Q: The target is the DUF1127 domain-containing protein from Paracoccaceae: MTIVTDFNVTTPSFGAALTARWTALREQMAKRALYRKTLSELQCLTGRELADLGIHRSAIRGIAYEAAFGE

The starting nanobody, numbered sequentially along its chain like the target, is: EVQLVESGGGLVQPGGSLRLSCAASHFKFRYFSNSWVRQAPGKGLEWIGRIALKGNPAYNPSLKSLVTISRDNSKNTLYLQMNSLRAEDTATYYCARGSIVNLSPDPGDFDYWGQGTTVTVSS

A: Every structure and effect described here comes from a computational prediction, with nothing measured in a lab.

Q: What does p.Leu103Trp in the nanobody's CDR3 do?

A: It is expected to reduce affinity. Leu103 rests against target Leu53, while the tryptophan variant cannot be placed reliably. The large indole ring may be too bulky for this spot. The starting design remains the parent, meaning the best design so far, on which each variant is built.

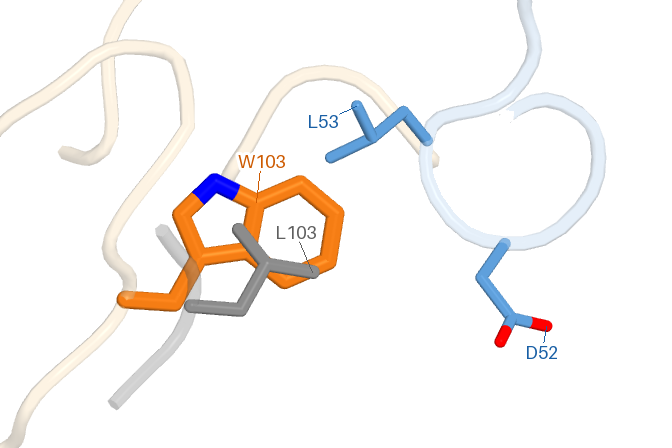
The p.Leu103Trp substitution, with the old side chain in gray, the new one in orange, and target Asp52 and Leu53 in blue. Each close-up shows one of several predicted models, with close polar atoms joined by dashes; some don't hold up in repeat predictions, and the text doesn't count them.

Q: And p.Lys28His, in CDR1?

A: Predicted affinity is about the same, so the parent keeps lysine. Lys28 forms a salt bridge with target Glu66 and lies against Gly70 and Glu71. Histidine loses Glu66 but hydrogen-bonds to the backbone of the other two, which may be an even trade.

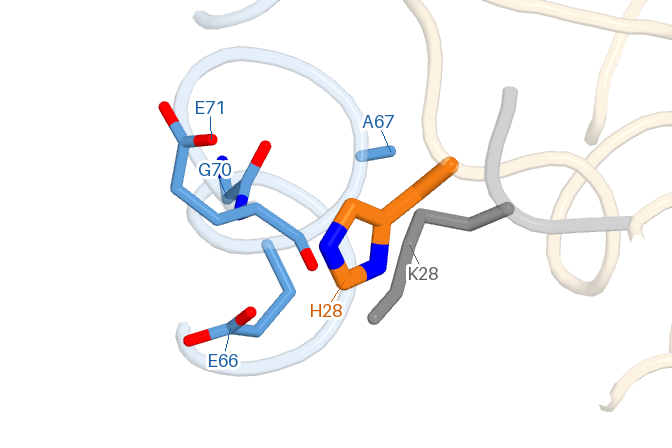
The p.Lys28His substitution with target Glu66, Ala67, Gly70 and Glu71.

Q: How does p.Tyr31Thr, in the same loop, fare?

A: This variant is expected to reduce affinity. The binder's Tyr31 packs against Ile63 and Glu66 on a target helix. No dependable pose emerges for threonine, but its short, branched side chain probably cannot cover the surface that the ring does.

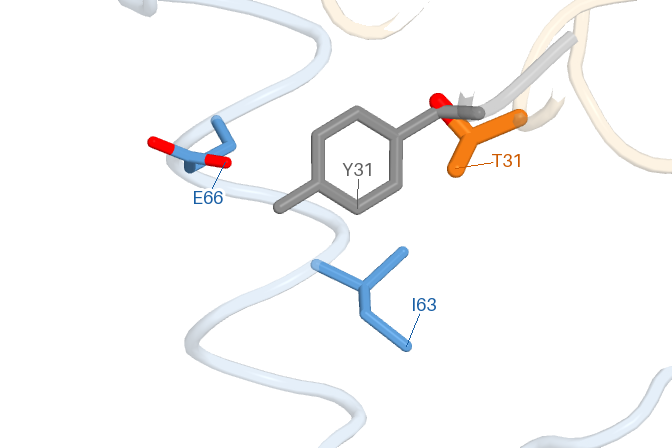
The p.Tyr31Thr substitution with target Ile63 and Glu66.

Q: What about p.Val101Asn in CDR3?

A: A reduction in affinity is expected. Val101 sits against the target's helical Glu41 and Leu42, and the model is unsure how the variant docks. Asparagine is similar in size but polar, so the cost may come from burying an amide without hydrogen-bond partners.

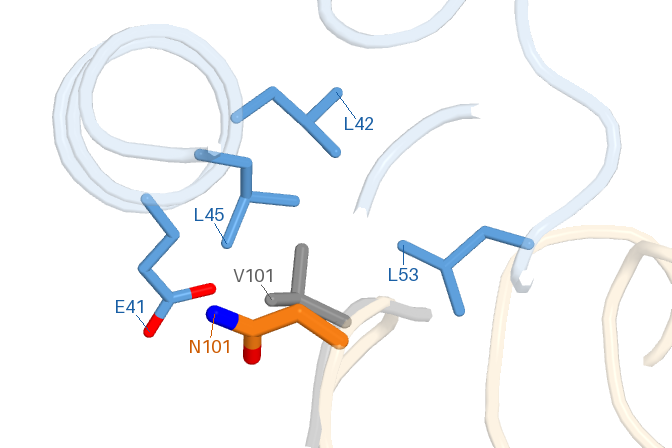
The p.Val101Asn substitution with target Glu41, Leu42, Leu45 and Leu53.

Q: What happens with p.Lys54Arg in CDR2?

A: It is expected to reduce affinity. The binder's Lys54 lies along target Leu53 and Gly54, whereas arginine's placement is uncertain. Both carry a positive charge, which suggests that shape matters here and that slender lysine fits better than a broad guanidinium group.

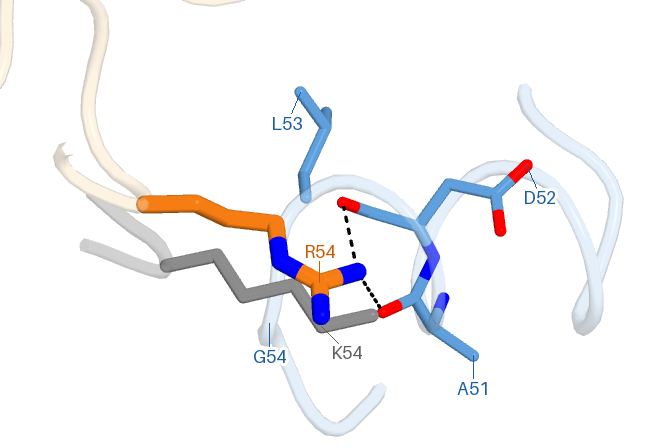
The p.Lys54Arg substitution with target Ala51, Asp52, Leu53 and Gly54.

Q: Back in CDR1, what does p.Tyr31Arg do?

A: Arginine here is expected to reduce affinity. In principle it could pair with target Glu66, but no trustworthy arrangement supports that. Tyrosine's packing on target Ile63 and Glu66 seems to be worth more than a complementary charge.

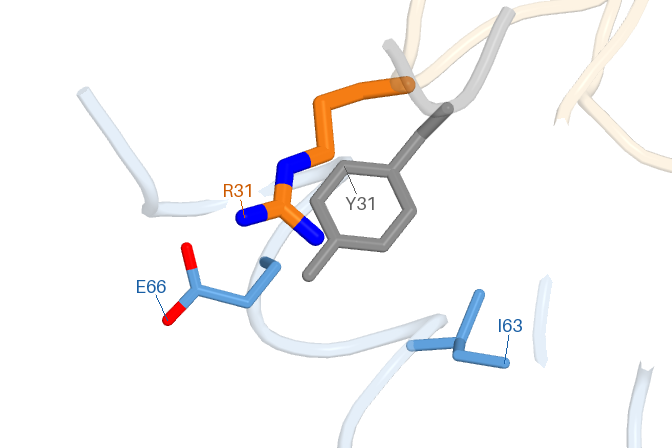
The p.Tyr31Arg substitution with target Ile63 and Glu66.

Q: And p.Tyr31His?

A: That is also expected to reduce affinity, and its contacts are unresolved. Histidine is aromatic, but smaller and more polar than tyrosine. Taken with threonine and arginine, it suggests that the surface around target Ile63 prefers a larger, more hydrophobic ring.

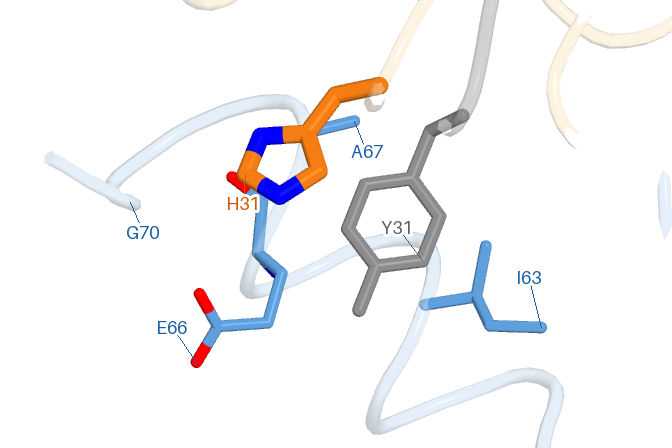
The p.Tyr31His substitution with target Ile63, Glu66, Ala67 and Gly70.

Q: What is the effect of p.Phe32Glu, next door?

A: The expected effect is reduced affinity. Phe32 covers target Ala67, a small nonpolar residue in a helix. The glutamate variant has no settled pose, though holding a charge against that surface would plausibly strip it of water with little in return.

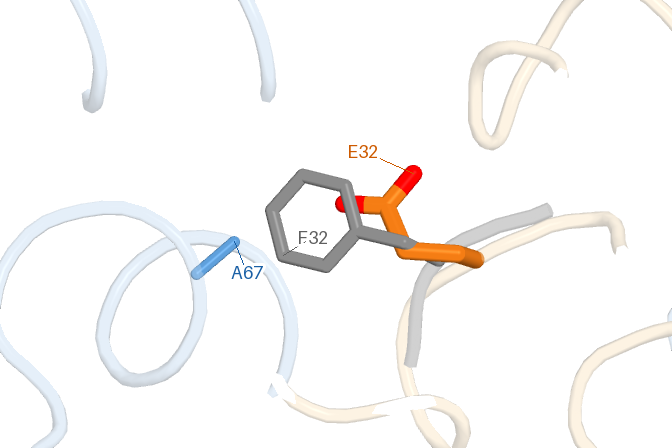
The p.Phe32Glu substitution with target Ala67.

Q: How about the opposite charge, p.Phe32Lys?

A: Lysine is likewise expected to reduce affinity, with no clear geometry to replace the ring's contact on target Ala67. Since both charges do worse, the likely cause is the loss of hydrophobic packing. The parent keeps Phe32.

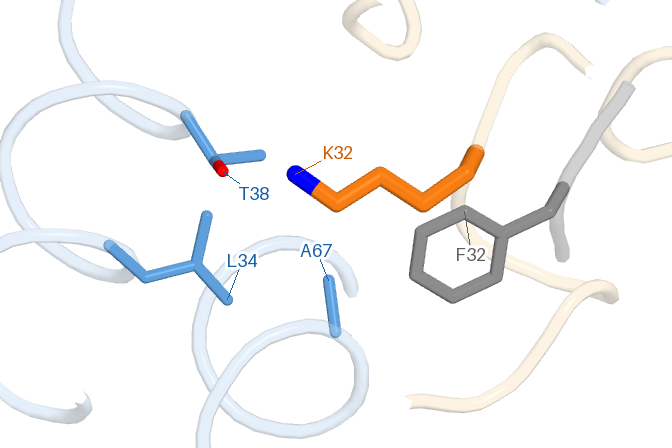
The p.Phe32Lys substitution with target Leu34, Thr38 and Ala67.

Q: What does p.Leu103Lys do in CDR3?

A: It is expected to enhance affinity, and this variant becomes the parent. Lysine keeps leucine's contact with target Leu53 and adds a salt bridge to target Asp52. A flexible hydrocarbon stem with a charged tip may serve both neighbors in a way tryptophan cannot. Elsewhere, binder Ile100 gains contact with target Ile55 and binder Val101 with target Leu53, while Lys28 loses its salt bridge to target Glu66.

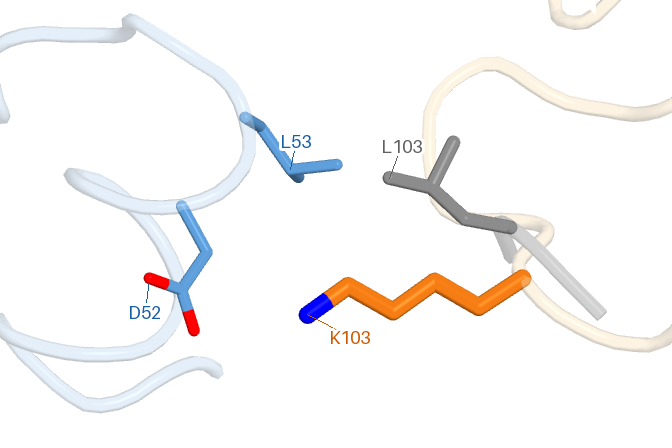
The p.Leu103Lys substitution with target Asp52 and Leu53.

Q: What about p.Leu53Pro, in the nanobody's own CDR2?

A: Affinity is expected to stay about level, and proline is not carried forward. Binder Leu53 touches target Ile55, whereas proline makes no lasting contact. The newly gained Ile100 and Val101 contacts and the Lys103 salt bridge also disappear. These losses don't explain the level outcome, and they caution against giving that bridge too much credit.

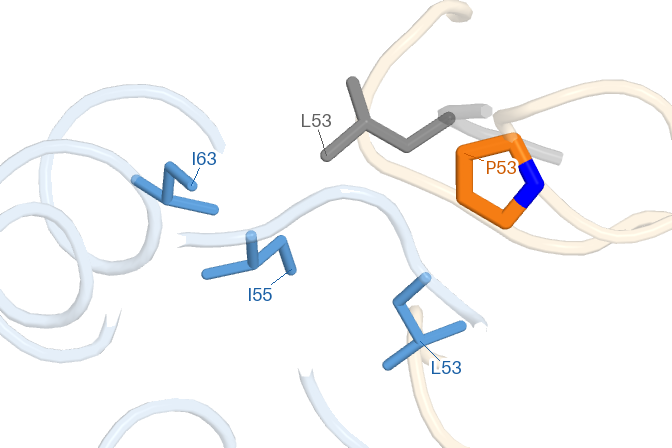
The binder's p.Leu53Pro substitution with target Leu53, Ile55 and Ile63.

Q: How does p.Lys103Glu compare with the parent?

A: Reversing the charge is expected to reduce affinity. Lys103 pairs with target Asp52 and leans on target Leu53. Glutamate cannot be positioned with confidence, but repulsion from Asp52 is a reasonable inference, and lysine stays.

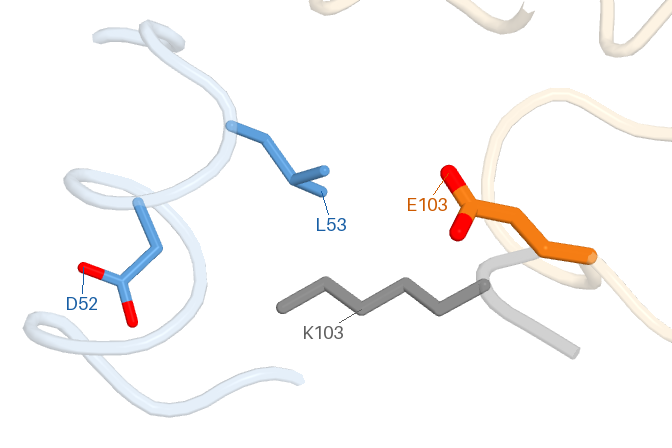
The p.Lys103Glu substitution with target Asp52 and Leu53.

Q: And p.Lys54Trp in CDR2?

A: This substitution is expected to reduce affinity greatly. Lysine's fit along target Leu53 and Gly54 gives way to an ill-defined complex. As with arginine, a wider side chain may not fit so close to the target backbone, and tryptophan also gives up the charge and flexibility.

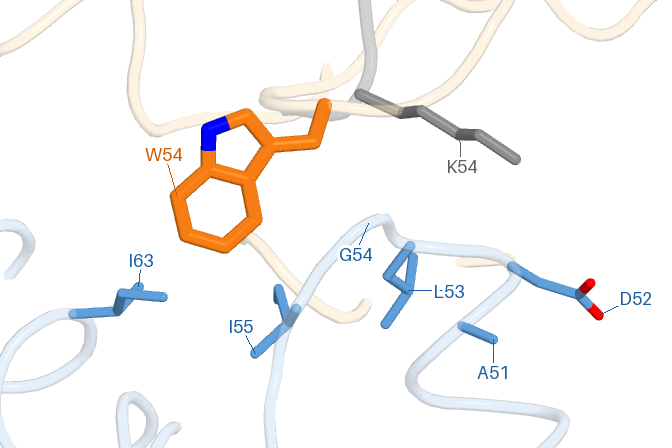
The p.Lys54Trp substitution with target Ala51 through Ile55, and Ile63.

Q: What comes of p.Leu53Phe in that loop?

A: It is expected to enhance affinity greatly, and it joins Lys103 in the parent. Where leucine reaches only target Ile55, phenylalanine spans Gly54 and Ile55 in a target loop and Ile63 in a helix. The broad ring probably fills a hydrophobic space that neither leucine nor proline covers. The predicted gain comes even though binder Lys28 loses contact with target Gly70, and Val101 with target Leu53.

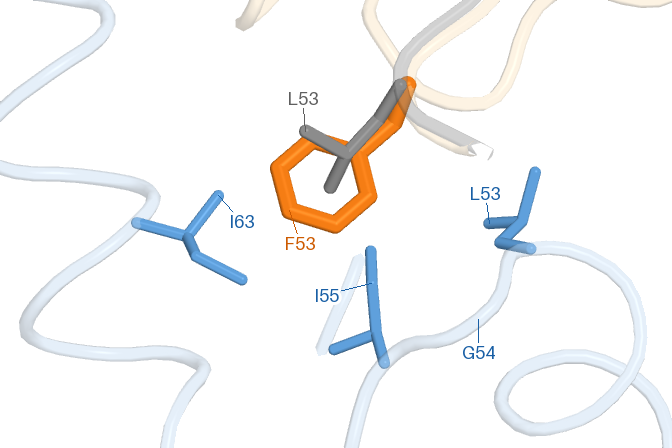
The binder's p.Leu53Phe substitution with target Leu53, Gly54, Ile55 and Ile63.

Q: What does p.Phe29Leu in CDR1 do?

A: Enhanced affinity is expected, so Leu29 is carried into the parent. Neither side chain is in steady contact with the target, but neighboring Lys28 regains its salt bridge to target Glu66 and its contact with Gly70. The effect may be indirect, through the shape of CDR1, though the contacts don't establish a cause.

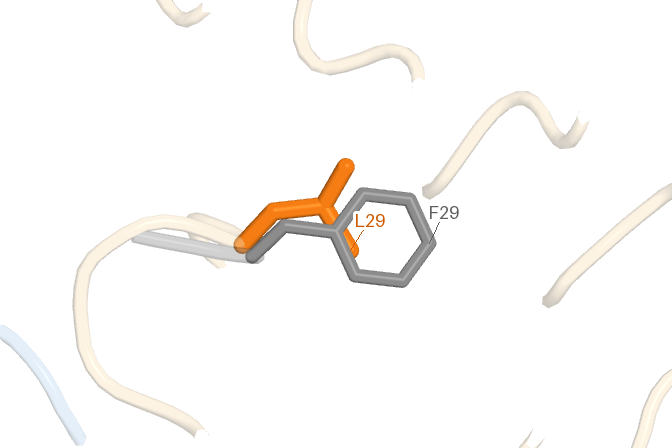
The p.Phe29Leu substitution, with no target residue near enough to draw.

Q: How does p.Lys28His fare on this parent?

A: Again, little change in affinity is expected, and lysine stays. Histidine gives up the salt bridge to target Glu66, still lies against Gly70 and Glu71, and hydrogen-bonds to the Glu71 backbone. Similar outcomes on two parents suggest that this bridge is replaceable.

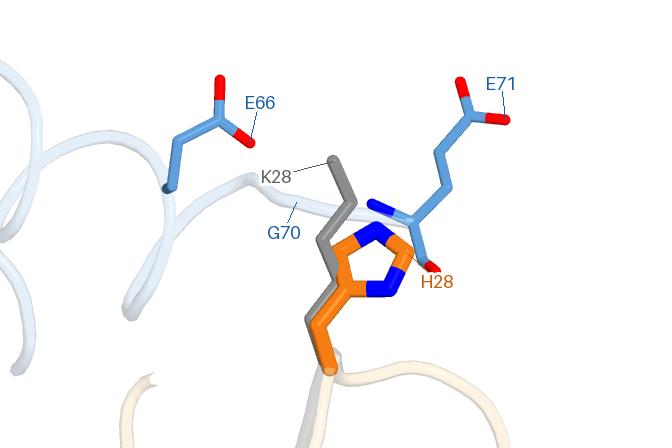
The p.Lys28His substitution with target Glu66, Gly70 and Glu71.

Q: What about p.Ser99Arg in CDR3?

A: It is expected to leave affinity essentially unchanged, so serine remains. Ser99 hydrogen-bonds to target Glu41. Arginine forms a salt bridge there and packs against both Glu41 and target Lys37, but repulsion from that lysine's positive charge may cancel the benefit.

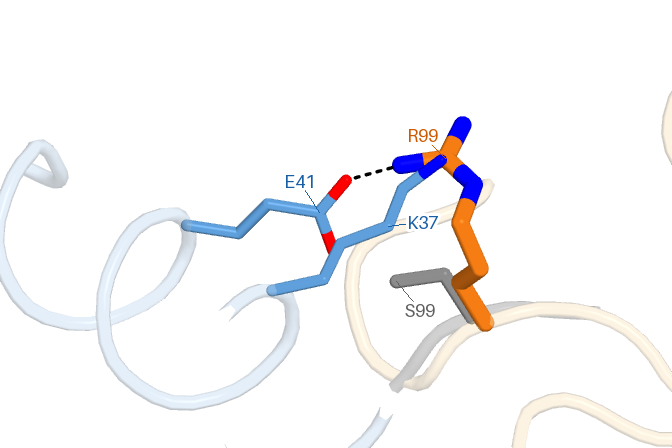
The p.Ser99Arg substitution with target Lys37 and Glu41.

Q: And p.His26Gly in CDR1?

A: Predicted affinity holds steady, and the parent keeps histidine. His26 only grazes target Gly70, and glycine just brushes Gly70 and Glu71. A position at the rim like this probably has little to lose.

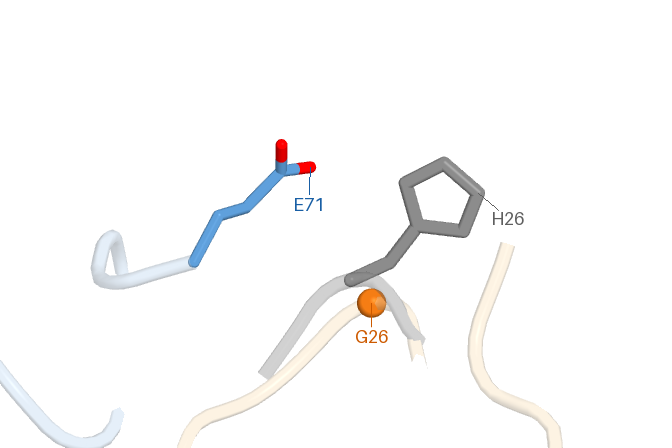
The p.His26Gly substitution with target Glu71.

Q: Which design ranks highest overall?

A: The variant carrying p.Phe29Leu, p.Leu53Phe and p.Leu103Lys does. Together they are expected to enhance affinity greatly over the start, and the interface is modelled with confidence.

Its sequence is: EVQLVESGGGLVQPGGSLRLSCAASHFKLRYFSNSWVRQAPGKGLEWIGRIAFKGNPAYNPSLKSLVTISRDNSKNTLYLQMNSLRAEDTATYYCARGSIVNKSPDPGDFDYWGQGTTVTVSS

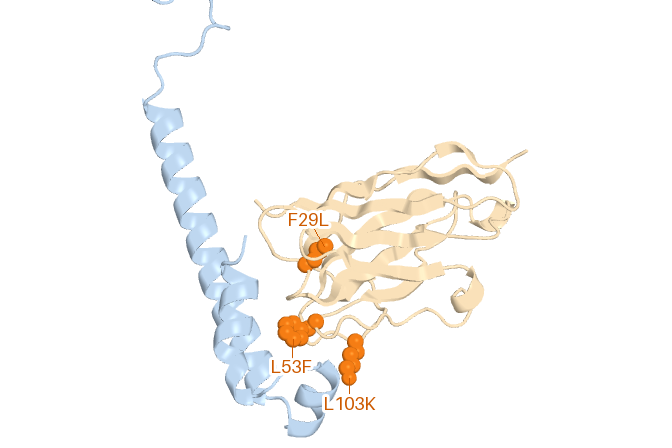
The whole final complex, with the target in pale blue, the binder in pale orange and the side chains that differ from the start as orange spheres.

Q: What does this target want from a binder?

A: The predictions favor aromatic and aliphatic side chains across its nonpolar surface. Binder Phe53 covers target Gly54, Ile55 and Ile63, Tyr31 lies on target Ile63, Glu66 and Ala67, and Phe32 meets target Leu34 and Ala67. In CDR3, Ile100 packs against target Leu42 and Ile55, and Val101 against target Glu41, Leu42 and Leu45, with Ser99 hydrogen-bonding to Glu41.

Around that core, they favor slender lysines at binder positions 54 and 103, although Lys103 is not among the final model's main contacts, and leucine at 29, apparently as indirect support. Binder positions 26, 28 and 99 tolerate the alternatives tried, with no predicted gain.

In the binder, the predictions argue against threonine, histidine or arginine at 31, either charge at 32, a polar amide at 101, bulkier side chains at 54, and tryptophan or a negative charge at 103.